Engineer: This nanobody covers a largely helical, methionine- and leucine-rich surface, plus nearby loops, on a helix-turn-helix protein from Alcaligenaceae.

The target is: MAEKKKSPEKGAVAGRRTANSTPIFTGTRSPRHVRVLQALMVLRKLTREELDRVAGASNGPDVVRQLRGKGLAVPCNLLPRIDRDGRPCEVGEYSLTPADRRAIVGWLKRQMLVEAGS

The starting binder is: EVQLVESGGGLVQPGGSLRLSCAASGYTVSSRINGWYRQAPGKGREFVAAIMSEVVTIYADSVKGRFTISRDNSKNTVYLQMNSLRAEDTAVYYCAAIRIDSFRNTYWGQGTQVTVSS

The two are predicted to dock like this:
């Protein structure tokens, strides 16, 4: 039943088909992923240039794609800018949602406990 | 070279308070996850608290509500405020600069003794 509006008129608001659950971050062992996550947790936002620098080389957007595949949202807002030649352009700015932060904190706590158990 | 120097330990009565300091050099505390661990005689090392940002802190259940981790970026120093101390808090406390992708990149201080005793 694809057309489901579960609200006032029998489910019309309905674009919400899935159970309301917190995304689960499956974790990572990639140093590149860890650097990006730490930077986003500390700095709140990263531009594309900052993301590439943190990830190492020109891999930033691919790192974000991989993190999204592991259960994080990592939204990117496009901000209007003027480039060095005076032309309009857009610059991506990456951040973490509150759900992303909760998922990362849960994962970090588990890692901190593992580090202690040595 | 990264160096971590803990201070502020000592002897205190149950119910008392202590503030531990960890002076860091060779890195900027805001660029890493900073943590406190402790080890009582004959026991394994135990996670106490970690800070990733001013709004992202993690505590072991046994210390939550009694201990507060913080940092002063201008002094490159991490703190652990310990209130309502109990005999079971007796341990050597270690400051750590943590890399969650590999424990081989975790830097440890030499430790400071905290003794809670009548």
């Amino acid at each position: 039943m694809a057309e489901k509006k579960k609200s006032p008129e029998k489910g019309a608001v309905a674009g919400r088909r899935t159970a309301n659950s917190t995304p689960i971050f499956t974790g990572t062992r990639s140093p590149r992923h860890v650097r990006v996550l730490q930077a986003l947790m500390v700095l709140r936002k990263l531009t594309r240039e900052e993301l590439d620098r943190v990830a190492g080389a020109s891999n930033g957007p691919d790192v974000v794609r991989q993190l999204r595949g592991k259960g994080l949202a990592v939204p990117c807002n496009l901000l209007p800018r003027i480039d060095r030649d005076g032309r309009p352009c857009e610059v991506g700015e990456y951040s973490l949602t509150p759900a992303d932060r909760r998922a990362i904190v849960g994962w970090l706590k588990r890692q901190m406990l593992v580090e202690a158990g040595s | 070279e990264v160096q971590l120097v803990e201070s502020g330990g000592g002897l205190v009565q149950p119910g008392g308070s202590l503030r531990l300091s960890c002076a860091a050099s060779g890195y900027t505390v805001s660029s890493r996850i900073n943590g406190w661990y402790r080890q009582a005689p004959g026991k394994g090392r135990e996670f106490v608290a970690a800070i990733m940002s001013e709004v992202v802190t993690i505590y072991a259940d046994s210390v939550k509500g009694r201990f507060t981790i913080s940092r002063d970026n201008s002094k490159n120093t991490v703190y652990l405020q310990m209130n309502s101390l109990r005999a079971e808090d007796t341990a050597v406390y270690y400051c750590a600069a943590i890399r969650i992708d590999s424990f081989r990149n975790t830097y440890w201080g030499q430790g400071t003794q905290v003794t809670v005793s009548s």

How do we judge a mutant?

Analyst: We compare it with the template, the best design so far. Every effect rests on a computed assessment of a modelled complex, so neither structures nor outcomes are measured. Numbering is sequential along each chain, without antibody conventions.

Engineer: What do R32->K in CDR1 and S53->D in CDR2 do?

Analyst: The mutant is predicted to bind about as well, so the template stays. Neither arginine nor lysine at 32 keeps hold of the target. D53 rests against target V42, which serine only grazes, but a carboxylate has little to gain from valine.

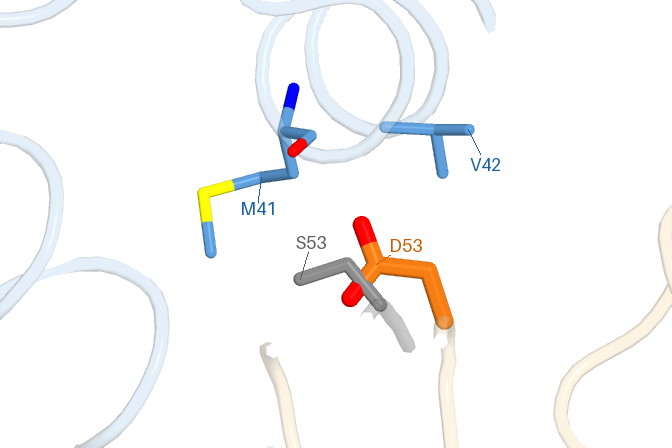
S53->D beside target M41 and V42, with old side chains gray, new ones orange and target residues blue. Only one of the repeated predictions is pictured each time, with dashes for its possible hydrogen bonds; the description keeps to bonds found in a majority of the models.

Engineer: And S31->G in CDR1 with V56->I in CDR2?

Analyst: Predicted binding is essentially unchanged, and neither is kept. G31 brushes target V34 and Q38, where serine has no lasting contact. Isoleucine at 56 meets target M41 just as valine does, so its extra carbon finds no new partner.

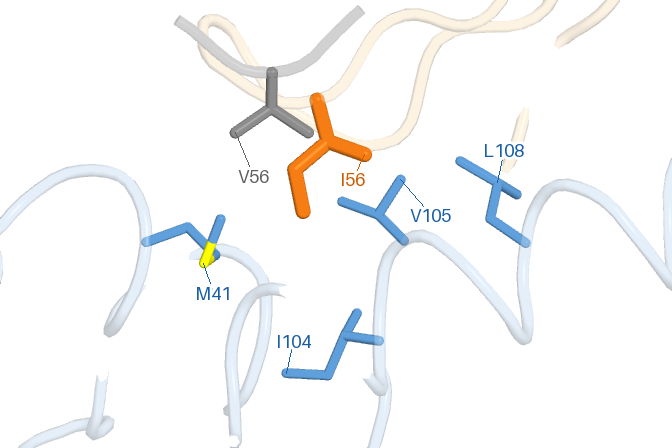
V56->I with target M41, I104, V105 and L108.

Engineer: What about I33->L in CDR1 and M52->Q in CDR2?

Analyst: That mutant is predicted to bind worse and is dropped. In the template, M52 lies against target L108 and I33 skims it. The mutant has no reliable placement, so its contacts are unknown. A polar amide may suit that greasy spot poorly, though either mutation could be responsible.

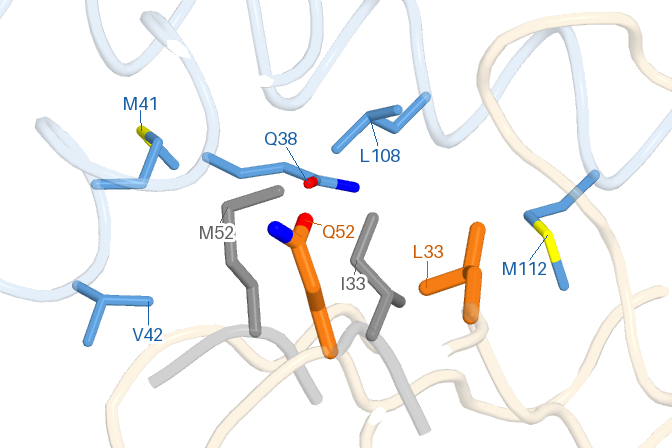
M52->Q and I33->L with target Q38, M41, V42, L108 and M112.

Engineer: In CDR3, how do I100->L and F103->S fare?

Analyst: They are predicted to bind better, and this mutant becomes the template. I100 touches target V34, W107 and L108, while L100 sits against W107 and Q111. S103 gives up the phenylalanine's contact with target E115. Leucine may fit more comfortably, or an aromatic ring beside an acid may be worth shedding; the pair leaves that open.

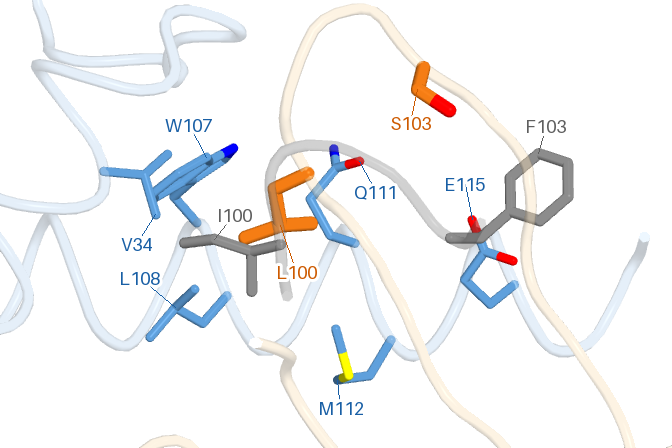
I100->L and F103->S with target V34, W107, L108, Q111, M112 and E115.

Engineer: Suppose we combine V56->I with I98->R in CDR3.

Analyst: The mutant is predicted to bind worse, so we keep the template. Residue 56 still meets target M41. I98 lies against target M112 and E115, whereas R98 hydrogen-bonds to Q111, touches M112 and forms a salt bridge with E115. Those attractive contacts don't explain the decline, unless they fail to repay the cost of stripping water from arginine.

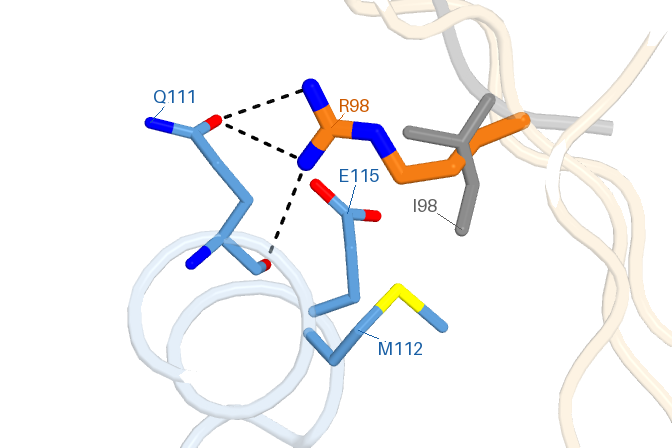
I98->R with target Q111, M112 and E115.

Engineer: What happens with A50->R and M52->G, both in CDR2?

Analyst: It is predicted to bind far worse and is set aside. The template's A50 nestles against target M112, while M52 contacts Q38 and L108 and hydrogen-bonds to Q38 through the backbone. No dependable arrangement emerges for the mutant. Arginine plausibly crowds a small nonpolar site while glycine empties the neighboring one.

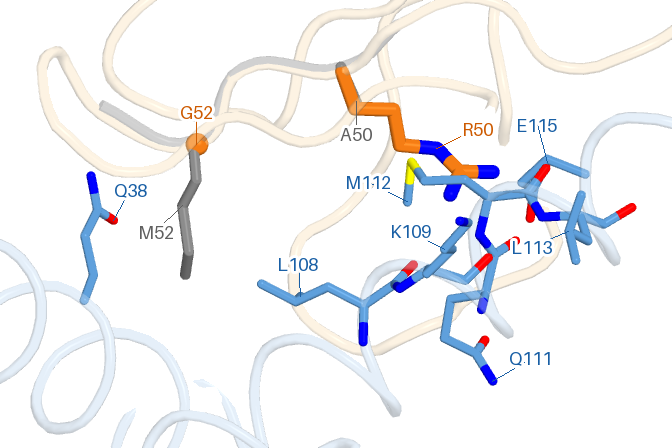
A50->R and M52->G, laid onto the template's pose, with target residues including Q38, L108 and M112.

Engineer: How about S30->Y in CDR1 and S102->G in CDR3?

Analyst: The mutant is predicted to bind much the same, and the template stands. Tyrosine loses serine's faint touch on target Q38, and residue 102 only grazes target R29 either way. These marginal contacts seem to matter little.

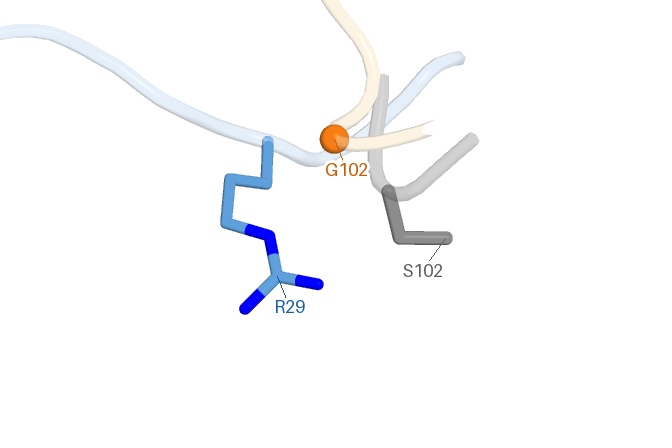
S102->G beside target R29.

Engineer: And I58->F in CDR2 with S102->R?

Analyst: This mutant is predicted to bind better, and both mutations enter the template. F58 keeps isoleucine's contacts with target L108 and K109 and also reaches M112, as a broad ring can. R102 settles against target R29 and P31, with a backbone-to-backbone hydrogen bond to R29. Binder M52 gains target M41 and V42, although binder F47 and I98 lose contacts. Either mutation could contribute.

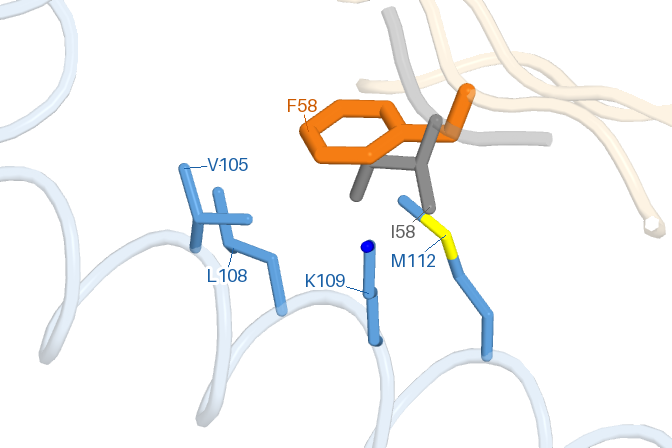
I58->F with target V105, L108, K109 and M112.

Engineer: What if we pair V56->I with F58->I?

Analyst: Then it is predicted to bind worse, and the template is retained. I56 still touches target M41, but I58 falls short of M112. Binder M52 and S53 lose target V42, while F47 and I98 recover their contacts. Since V56->I appears earlier in a neutral pair, the missing ring is the likelier cause.

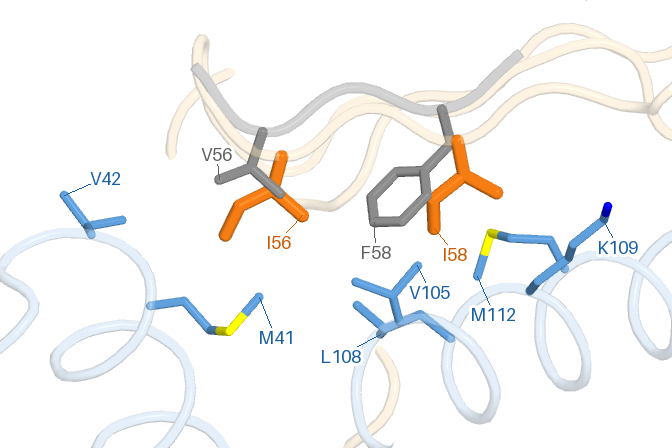
F58->I and V56->I with target M41, V42, V105, L108, K109 and M112.

Engineer: What comes of V56->N with L100->E?

Analyst: The mutant is predicted to bind far worse and is discarded. N56 trades nonpolar contact with target M41 for a hydrogen bond to its backbone. The template's L100 lies among target V34, L108 and Q111, but E100 holds none of them. A charge probably suits this mostly oily patch badly, though the asparagine may also cost something.

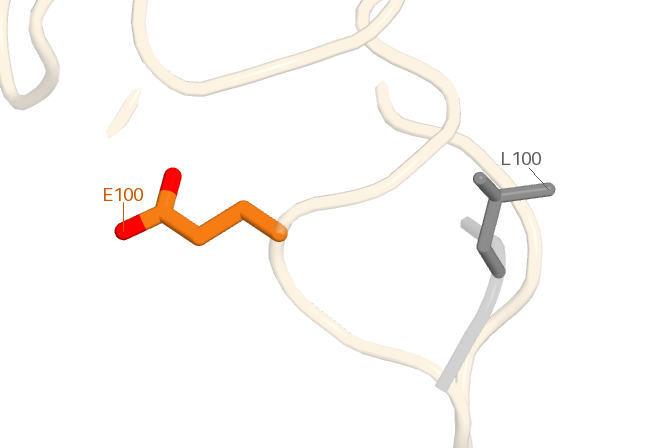
L100->E, with the old binder laid onto the new pose and no target residue near enough to draw.

Engineer: Within CDR3, what about D101->L and T106->H?

Analyst: That pair is predicted to bind worse and isn't carried forward. L101 touches target R29, P31 and V34, as aspartate does, and H106 keeps threonine's hydrogen bond to target E115. However, binder R102 loses R29 and binder Y37 loses E115. The aspartate may help position the loop beside the positive R29.

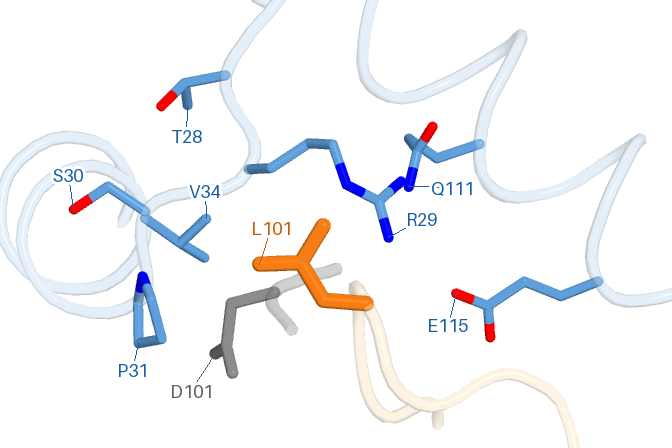
D101->L with target residues including R29, P31, V34 and E115.

Engineer: And R104->S with T106->S, in the same loop?

Analyst: The mutant is predicted to bind better and takes over as template. Residue 104 has no persistent target contact in either form. S106 keeps the hydrogen bond to target E115 without threonine's packing, and binder I98 regains E115. A smaller side chain may make room, but the contacts don't clearly explain the gain.

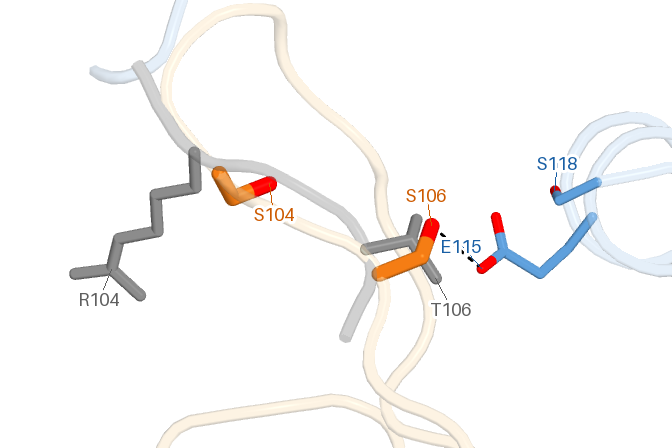
T106->S and R104->S with target E115 and S118.

Engineer: How do T57->P in CDR2 and S106->N do?

Analyst: They are predicted to bind far worse, so both are dropped. N106 still hydrogen-bonds to target E115, and P57 loses only a glancing contact with target M1. Nearby, binder M52 loses target V42 and F58 loses V105, though I33 and I98 gain M112. Proline lacks a backbone NH and may distort the CDR2 strand, but asparagine's share is unknown.

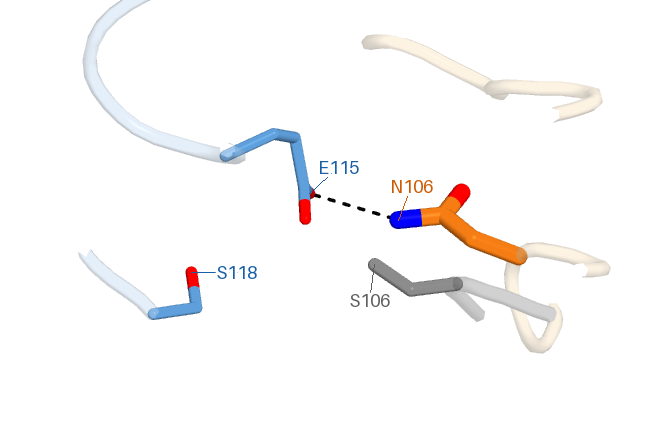
S106->N with target E115 and S118.

Engineer: What of R99->F and D101->A in CDR3?

Analyst: This mutant is predicted to bind far worse, leaving the template in place. F99 removes a positive charge near target R29, which sounds helpful, yet it only brushes E115. A101 keeps target P31 but loses V34. This again suggests a role for aspartate, although neither replacement at 101 comes alone.

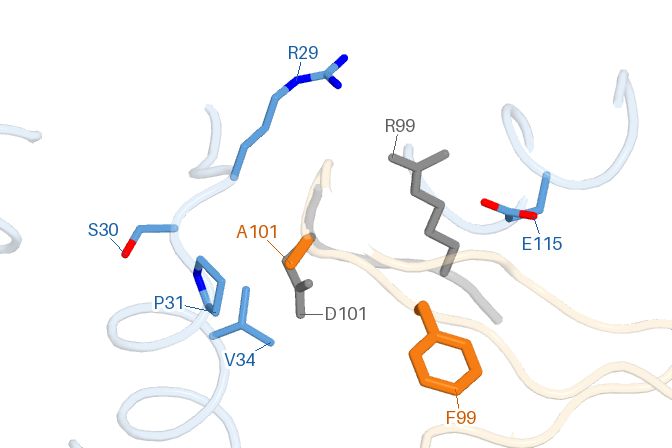
D101->A and R99->F with target R29, S30, P31, V34 and E115.

Engineer: And L100->Y together with R102->S?

Analyst: It is predicted to bind far worse and is not kept. The binder shifts: Y100 leaves leucine's contact with target L108, lies against R29, P31 and V34, and makes backbone hydrogen bonds with W107 and Q111. S102 loses arginine's hold on R29, and a new salt bridge from binder R99 to target E115 doesn't compensate. Tyrosine may be too bulky here.

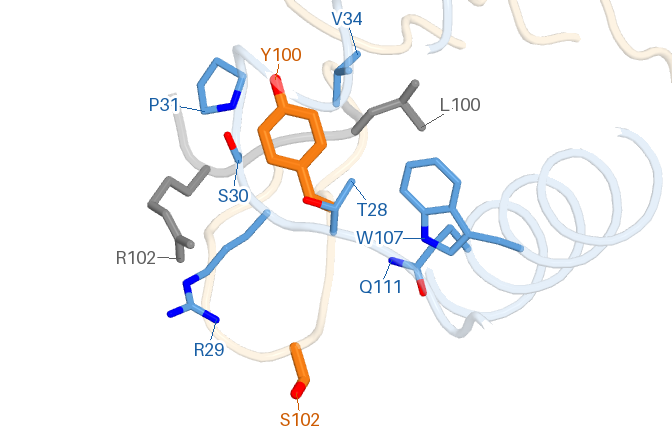
L100->Y and R102->S with target residues including R29, P31, V34, W107 and Q111.

Engineer: What about M52->D with S103->G?

Analyst: The mutant is predicted to bind far worse, and the template holds. Its M52 spans target Q38, M41 and V42, while S103 just skims P31. The mutant has no trustworthy placement, as with glutamine or glycine at 52. Each comes with another mutation, but together they suggest that this site needs a long nonpolar side chain.

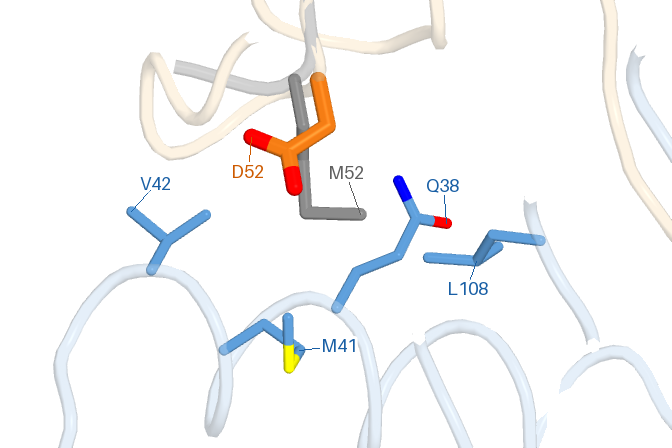
M52->D, laid onto the template's pose, with target Q38, M41, V42 and L108.

Engineer: Which design comes out best?

Analyst: The one carrying I58->F, I100->L, S102->R, F103->S, R104->S and T106->S. It is predicted to bind far better than the start, with a confidently modelled interface.

Its sequence is: EVQLVESGGGLVQPGGSLRLSCAASGYTVSSRINGWYRQAPGKGREFVAAIMSEVVTFYADSVKGRFTISRDNSKNTVYLQMNSLRAEDTAVYYCAAIRLDRSSNSYWGQGTQVTVSS

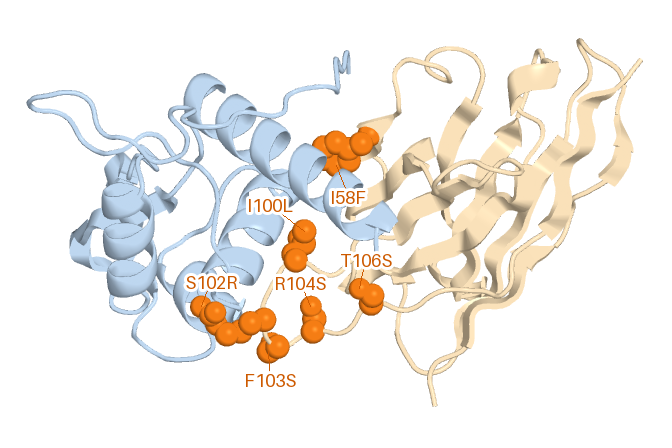
The final complex, target pale blue and binder pale orange, with side chains that differ from the start as orange spheres.

Engineer: So what does this target want from a binder?

Analyst: The predictions favor nonpolar cover over its helices. Binder Y37, F47, a small A50 and an aromatic F58 surround target M112, with F58 extending to V105, L108 and K109. Binder M52 and V56 cover target M41, and a medium aliphatic residue at binder 100 fits against V34, L108 and Q111.

Around that core, they favor binder D101 by target P31 and V34, R102 along target R29, and S106 hydrogen-bonded to target E115 beside binder I98. Framework R45 binds the backbone of the target's tail, and serines suffice at binder 103 and 104.

With the caveat that all these mutations come in pairs, the predictions argue against replacing binder M52 or D101, arginine at 50 or 98, proline at 57, and charge or a large ring at 100. An added hydrogen bond or salt bridge is no assurance of better predicted binding when nonpolar fit is disturbed.